# A nanobody against Cellulomonas thioredoxin-1, change by change

The starting design was a 126-residue nanobody (VHH), modelled with all three CDR loops against thioredoxin-1 from an unclassified Cellulomonas.

Target sequence: MTDAPAVGTVIEAGDSTFRGLVLEASGPVLVDFSAAWCAPCRLVEPLLAEIAATYRGRVRVVRVDTDAHPATAAAFGVVSIPTLYVFSSGEVIRTAIGARPKPELVALIEDVLAAR

Starting nanobody: QVQLQESGGGLVQAGGSLTLSCAVSGLTFGLYSMGWFRQAPGKEREFVAAITASRGRTYYTDSVKGRFTISRDNAKNTVFLQMNSLKPEDTAVYYCAAYRPGLRGDYRLEEGYAYWGQGTQVTVSS

Predicted complex (target, then binder):
């Protein structure tokens, strides 16, 4: 039997889907708040795709376009981009402000998984 | 403009019931955990109940457990407080409040709540 593995993708979320994709998720969710005009955000994008693949099934990776979904960004106090939050059970338990290198993001995620 | 508008207060005899409603506008309601607080004459405002945004978990102060039920209707942007078996000591102004989304903290404490209603009076006669 061949099971196709869940593809570790970066899921787009917005004002109507954020609650279900992030707040109601059963495990940790890494959320990237970004926008198309944001040059540092483009540095983070490939890192998020790699993280989504590496942590498939363990960490959901979500992106929110703050221009398209300002209400969600405002609700969570996002004042600069890129901003990455790790959510668990609807609470922000880790943050990373600005473009960060992959080892730093991986260390943050491993910290979250170890605390489970 | 963010608005939290309480309604449903009034005068009721001891042993009676009331349902308070709080209509919320200007927010993406489903992202906000919600709470009810009350302030009796001459007392500090105190926590009554809260309901989380994420999975609808509820919290109650001890004096209202078993008598009060908090609920929410995300389609109507409304949070409710069903108050049964009312006692004269439940007499107070009741306020609804919206908790900062994602904030780790204690829903029983006022400091995490970003938006507050104007309050509705509940008077329980003996």

Everything said here about structures and binding comes from computational prediction, not measurement. Numbering is sequential along each chain, not an antibody scheme.

CDR1 and CDR2 lay along a target helix carrying F18, R19, L23 and E24. CDR1 and CDR3 met at A75 and F76 on a second target helix, and CDR3 continued along the target strand from E91 to R94. Each variant was built on and compared with the incumbent, the best design up to that point.

## CDR2 and CDR3 against the helices and strand

The first variant changed A to P at position 53 in CDR2, where the alanine's backbone hydrogen-bonded to target R19. With proline, predicted binding weakened sharply. No reliable placement emerged, perhaps because the rigid ring distorted the loop.

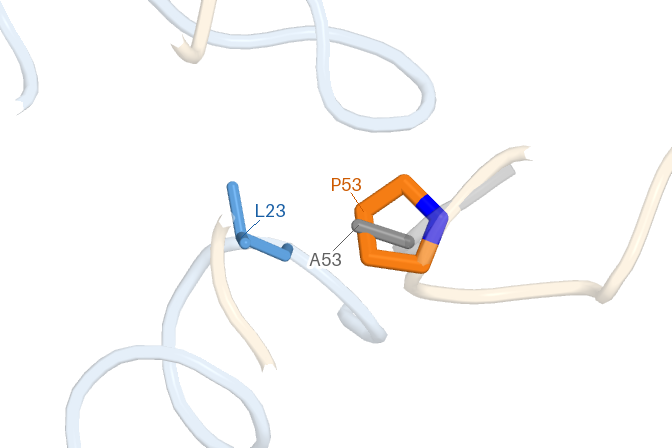
A to P at position 53 near target L23, with the old side chain gray, the new one orange and target residues blue. These views use one predicted model apiece and draw its polar contacts as dashes; only those that persist from model to model count as bonds in the text.

Next came G to S at position 102 in CDR3, where glycine made a backbone-to-backbone hydrogen bond with target V92. Given serine, the binder was predicted to bind far worse, and its position became uncertain. Such a close backbone approach may leave no room for a side chain.

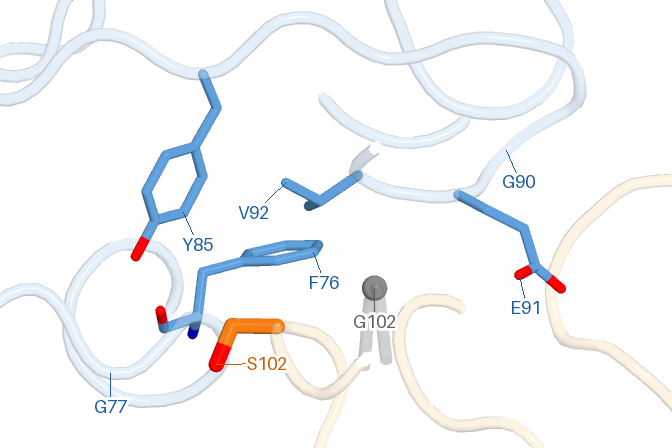
G to S at position 102, with target F76, Y85, E91 and V92.

One variant paired R to K at position 55 with L to R at position 103. R55, in CDR2, had hydrogen-bonded to the backbone of target E24, while L103, in CDR3, only grazed target E91. With both changes, the binder was expected to bind less tightly. K55 rested against E24 without the hydrogen bond, and R103 still only grazed E91. The lost bond was a plausible cause, though neither change was tested alone.

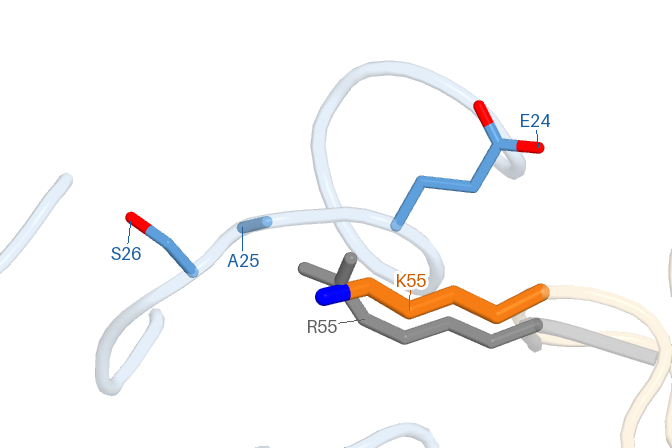
R to K at position 55, with target E24, A25 and S26.

P to T at position 101 replaced a CDR3 ring that sat against target A75 and F76. With threonine, modelled binding fell steeply and no dependable pose was found. Proline probably supplied both a nonpolar surface and a stiff backbone beside G102.

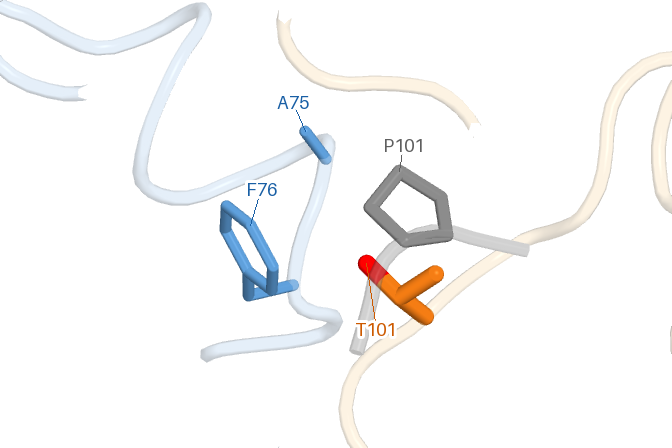
P to T at position 101, with target A75 and F76.

R to S at position 104 removed a long CDR3 side chain that lay across target E91 and I93, close to the like-charged target R94. The prediction was for worse binding. Serine hydrogen-bonded to E91, but that bond and the relief from repulsion apparently did not replace arginine's broader contact.

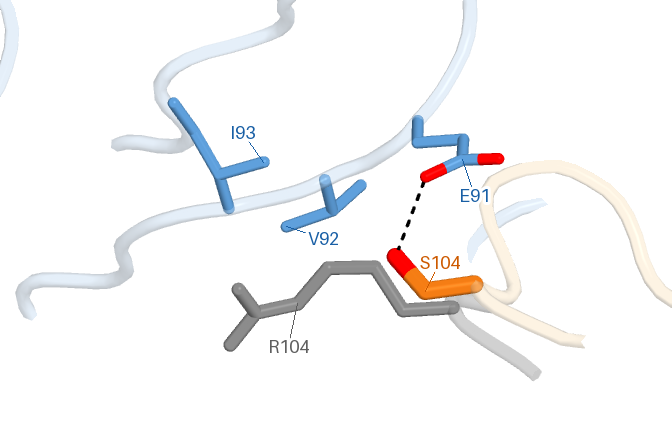
R to S at position 104, with target E91, V92 and I93.

Back in CDR2, S to D at position 54 altered a residue resting against target L23. With aspartate, the binder was expected to bind less tightly, and it could not be placed with confidence. A carboxylate is likely a poor neighbor for leucine, especially with acidic target E24 next door.

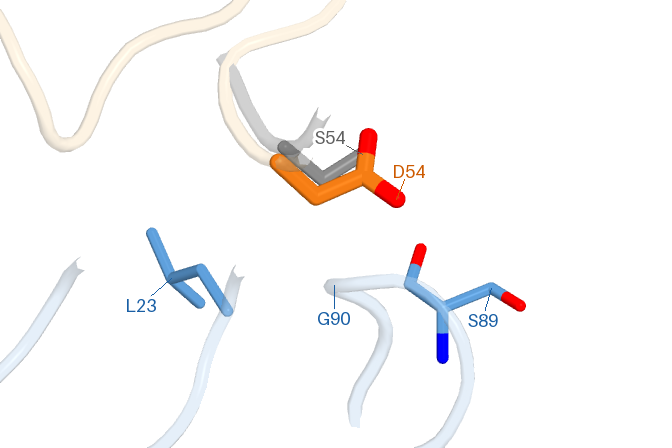
S to D at position 54, with target L23, S89 and G90.

## The loops around R19, L23 and V92

G to F at position 30 in CDR1 was combined with R to K at position 55. The glycine's backbone had hydrogen-bonded to target R19, and the arginine to E24's backbone. Predicted binding weakened greatly, with no trustworthy arrangement of the two proteins. The earlier K55 variant had lost less, so phenylalanine's bulk was a suspect, but an unproven one.

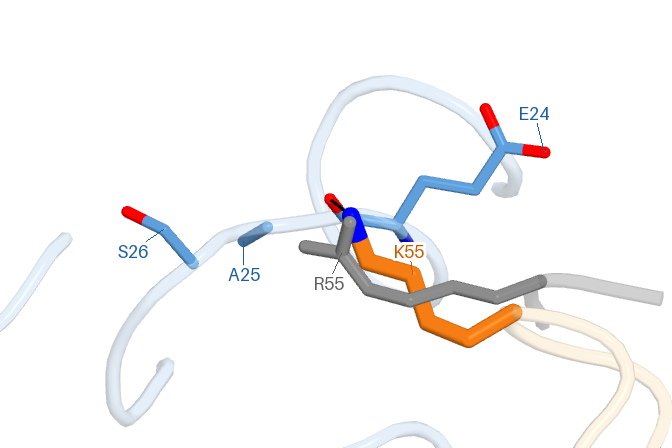
R to K at position 55 in this variant, with target E24, A25 and S26.

R to K at position 55 was also paired with G to P at position 102, altering the residues bonded to the backbones of target E24 and V92. This binder was predicted to bind much worse and found no settled pose. Proline lacks a backbone NH and restricts the chain, so it may have spoiled the V92 pairing, although the lysine's share was not separated.

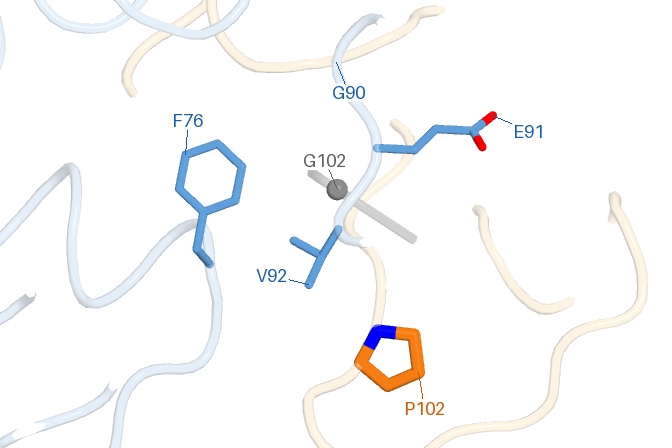
G to P at position 102, laid onto the earlier design's pose, with target F76, G90, E91 and V92.

S to G at position 54 removed the side chain lying against target L23. With glycine, the binder was expected to bind more tightly, and this variant became the incumbent. G54 only brushed L23 and E24, so added contact did not explain the gain. Glycine may have eased the CDR2 turn or spared a polar group from sitting against leucine, which would also fit the aspartate result.

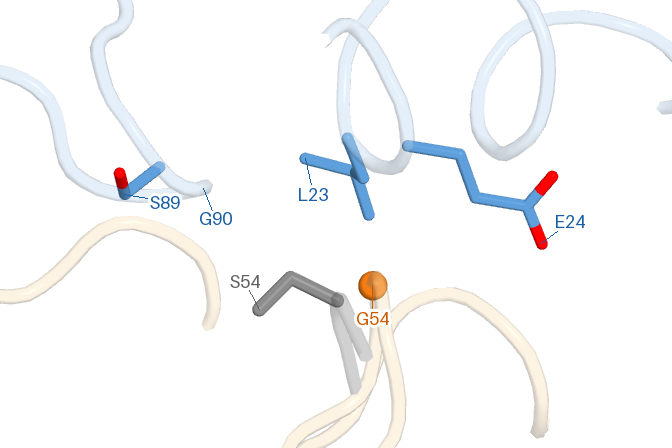
S to G at position 54, with target L23, E24, S89 and G90.

## The rim of the site and the E91 strand

On the G54 background, G to Q at position 30 was tried with Y to D at position 107 in CDR3. G30 now only skimmed target R19 and L23, and Y107 made slight contact with target E91. With the pair, modelled binding dropped sharply and the pose became unreliable. Such light contacts did little to explain the loss, and this variant could not show which change was responsible.

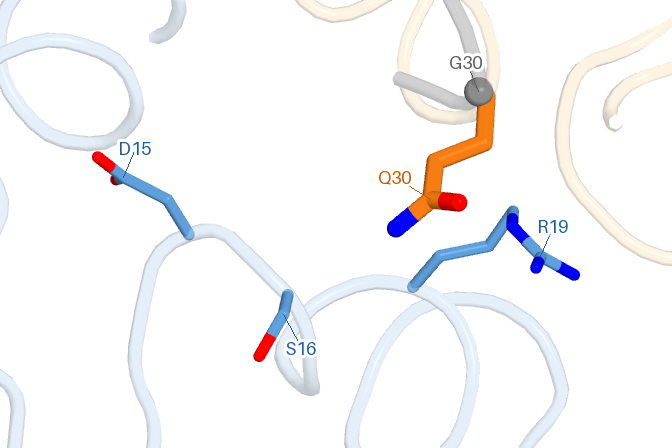
G to Q at position 30, laid onto the earlier design's pose, with target D15, S16 and R19.

R to Y at position 104 put a ring where arginine lay over target E91 and I93, near R94. Given tyrosine, the binder was predicted to bind far worse, with no convincing placement. A rigid ring probably could not follow the strand as arginine did, and it offered E91 no positive charge.

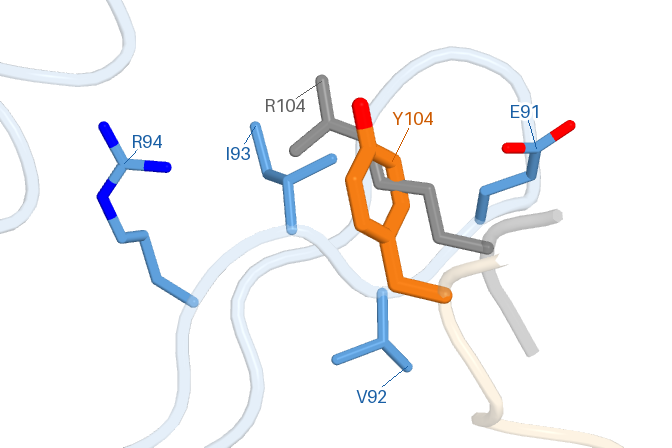
R to Y at position 104, with target E91, V92, I93 and R94.

Another variant combined L to M at position 103, which had grazed target E91, with R to F at position 104, which had covered E91 and I93. It was expected to bind much less tightly, and its position was unresolved. The resemblance to the tyrosine result pointed toward the ring, though methionine could not be cleared.

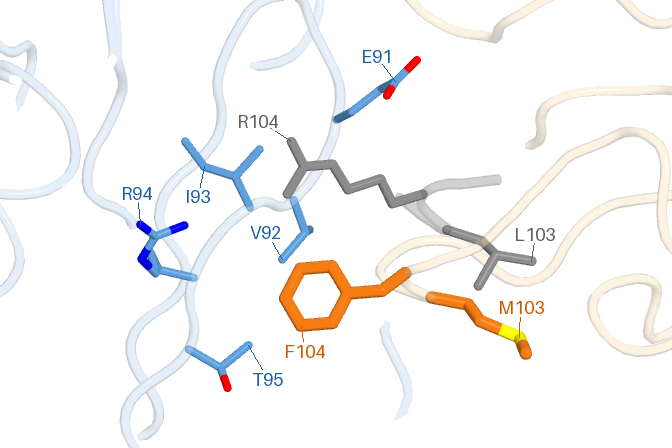
R to F at position 104 and L to M at position 103, with target residues E91 through T95.

Y to D at position 107 was then made alone, at the tyrosine that just reached target E91. Predicted binding weakened greatly, with no secure pose. This change was therefore enough for a loss like the earlier pair's, leaving glutamine at 30 unjudged. Aspartate may have repelled E91, or the tyrosine may have supported CDR3's shape.

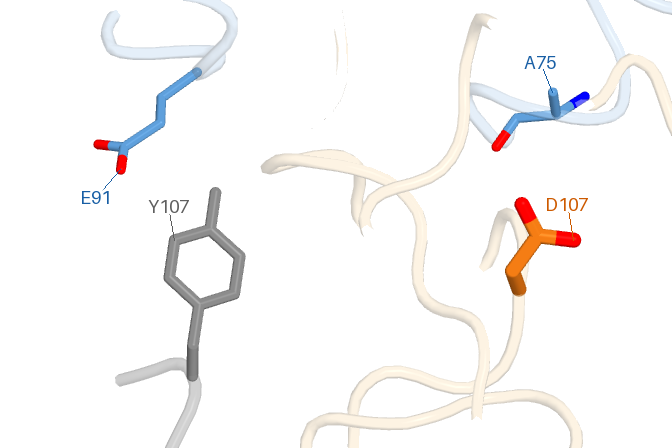
Y to D at position 107, laid onto the earlier design's pose, with target A75 and E91.

R to Y at position 55 replaced an arginine that, in this incumbent, lay against target E24. The prediction was for far worse binding, and the model could not seat the binder reliably. Tyrosine likely lacked the flexible reach and positive charge that suited this acidic spot.

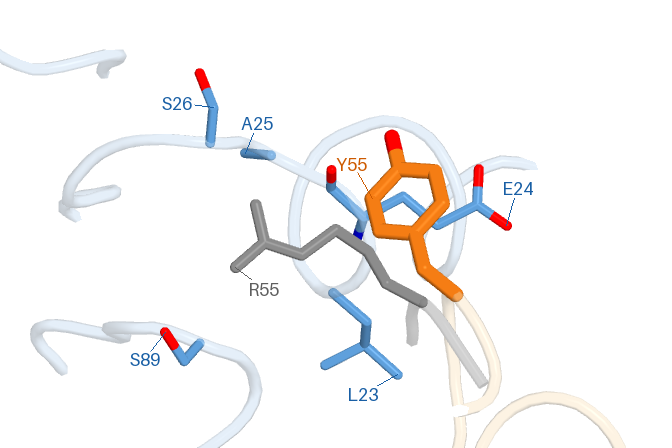
R to Y at position 55, laid onto the earlier design's pose, with target L23, E24, A25, S26 and S89.

## The F18 and F76 patch and the neighboring strand

L to F at position 31 in CDR1 came together with R to T at position 104. The leucine had touched target F18, R19 and F76, and the arginine E91 and I93. With both changes, the binder was expected to bind more tightly, making this the new incumbent. F31 nestled against target F18, T72, A75 and F76, while T104 hydrogen-bonded to V92's backbone. The ring seemed to fill the patch between the helices better, but this variant alone could not assign the credit.

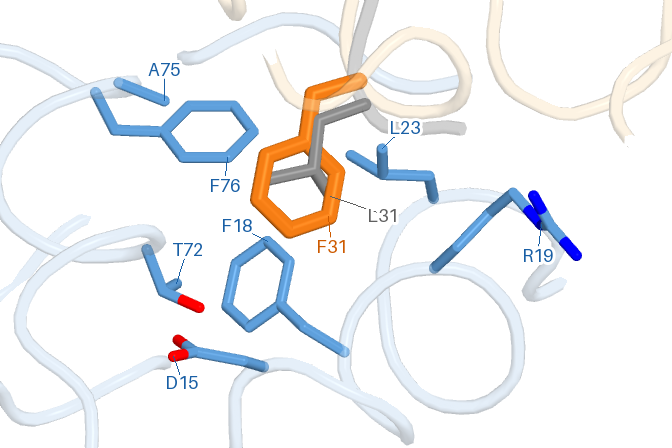
L to F at position 31, with target F18, R19, L23, T72, A75 and F76.

F to W at position 31 was paired with P to R at position 101. Both old residues touched target A75 and F76, with F31 also reaching F18 and T72. Modelled binding fell steeply, and no credible pose remained. Two larger side chains may have crowded the patch, or losing proline may have sufficed, as it had with threonine.

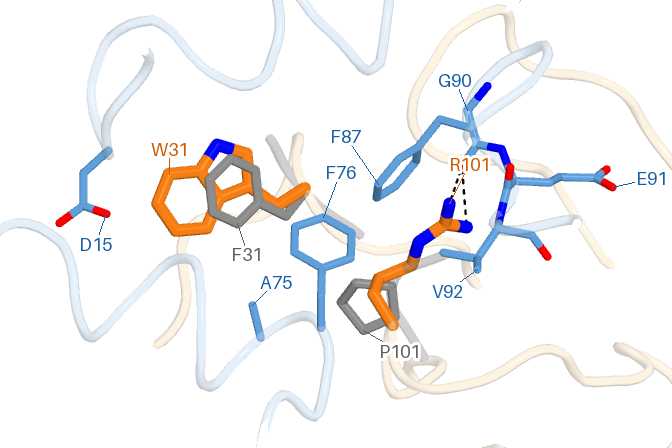
F to W at position 31 and P to R at position 101, with target residues including A75, F76 and V92.

T to R at position 104 exchanged the threonine bonded to target V92's backbone for the original residue. Given arginine, the binder was predicted to bind better, and it became the incumbent. R104 again lay across E91 and I93, its broad contact apparently outweighing the nearby R94 charge. This also isolated F31 as the source of the earlier gain, since threonine had been a handicap.

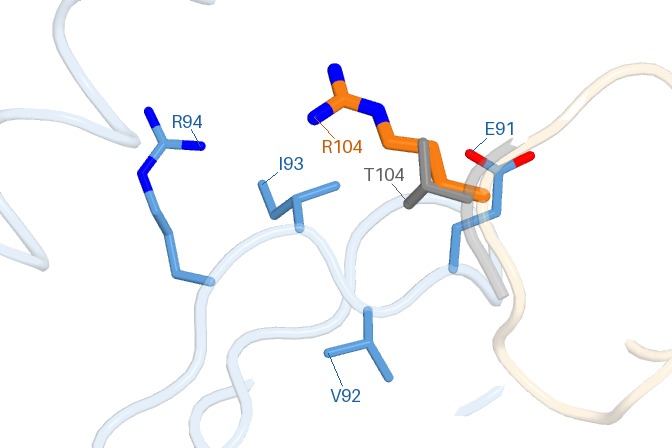
T to R at position 104, with target E91, V92, I93 and R94.

## What this target wants

That last variant was the best overall. It carried L to F at position 31 and S to G at position 54, and was predicted to bind far better than the start, with a confidently modelled interface.

Final nanobody: QVQLQESGGGLVQAGGSLTLSCAVSGLTFGFYSMGWFRQAPGKEREFVAAITAGRGRTYYTDSVKGRFTISRDNAKNTVFLQMNSLKPEDTAVYYCAAYRPGLRGDYRLEEGYAYWGQGTQVTVSS

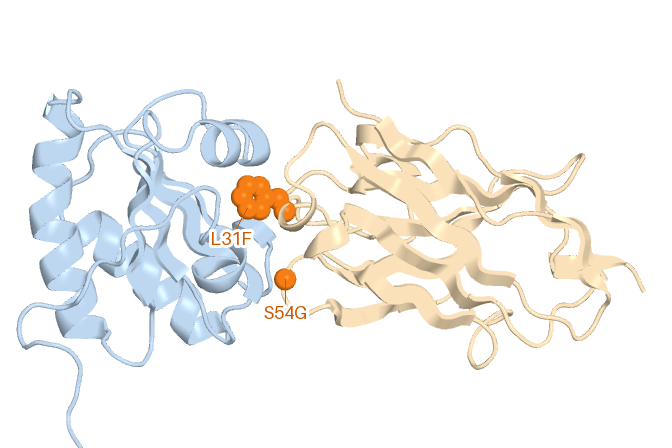
The final complex, with the target pale blue, the binder pale orange and side chains that differ from the start as orange spheres.

The predictions favored a nonpolar center, with binder F31 against target F18, T72, A75 and F76, and binder P101 sharing the last two. They favored glycine at 102 for backbone pairing with target V92, and glycine at 54 beside target L23. On the flanks they favored long, flexible, positive side chains: binder R55 hydrogen-bonded to target E24's backbone and touched S26, while binder R104 covered target E91 and I93.

They disfavored proline at 53, replacing P101 or G102, aspartate at 54 or 107, aromatic rings at 55 or 104, and shortening R104, even when that added a hydrogen bond. Lysine at 55, tryptophan at 31 and replacements at 30 or 103 appeared only in combinations predicted to bind worse, so their individual effects remained open.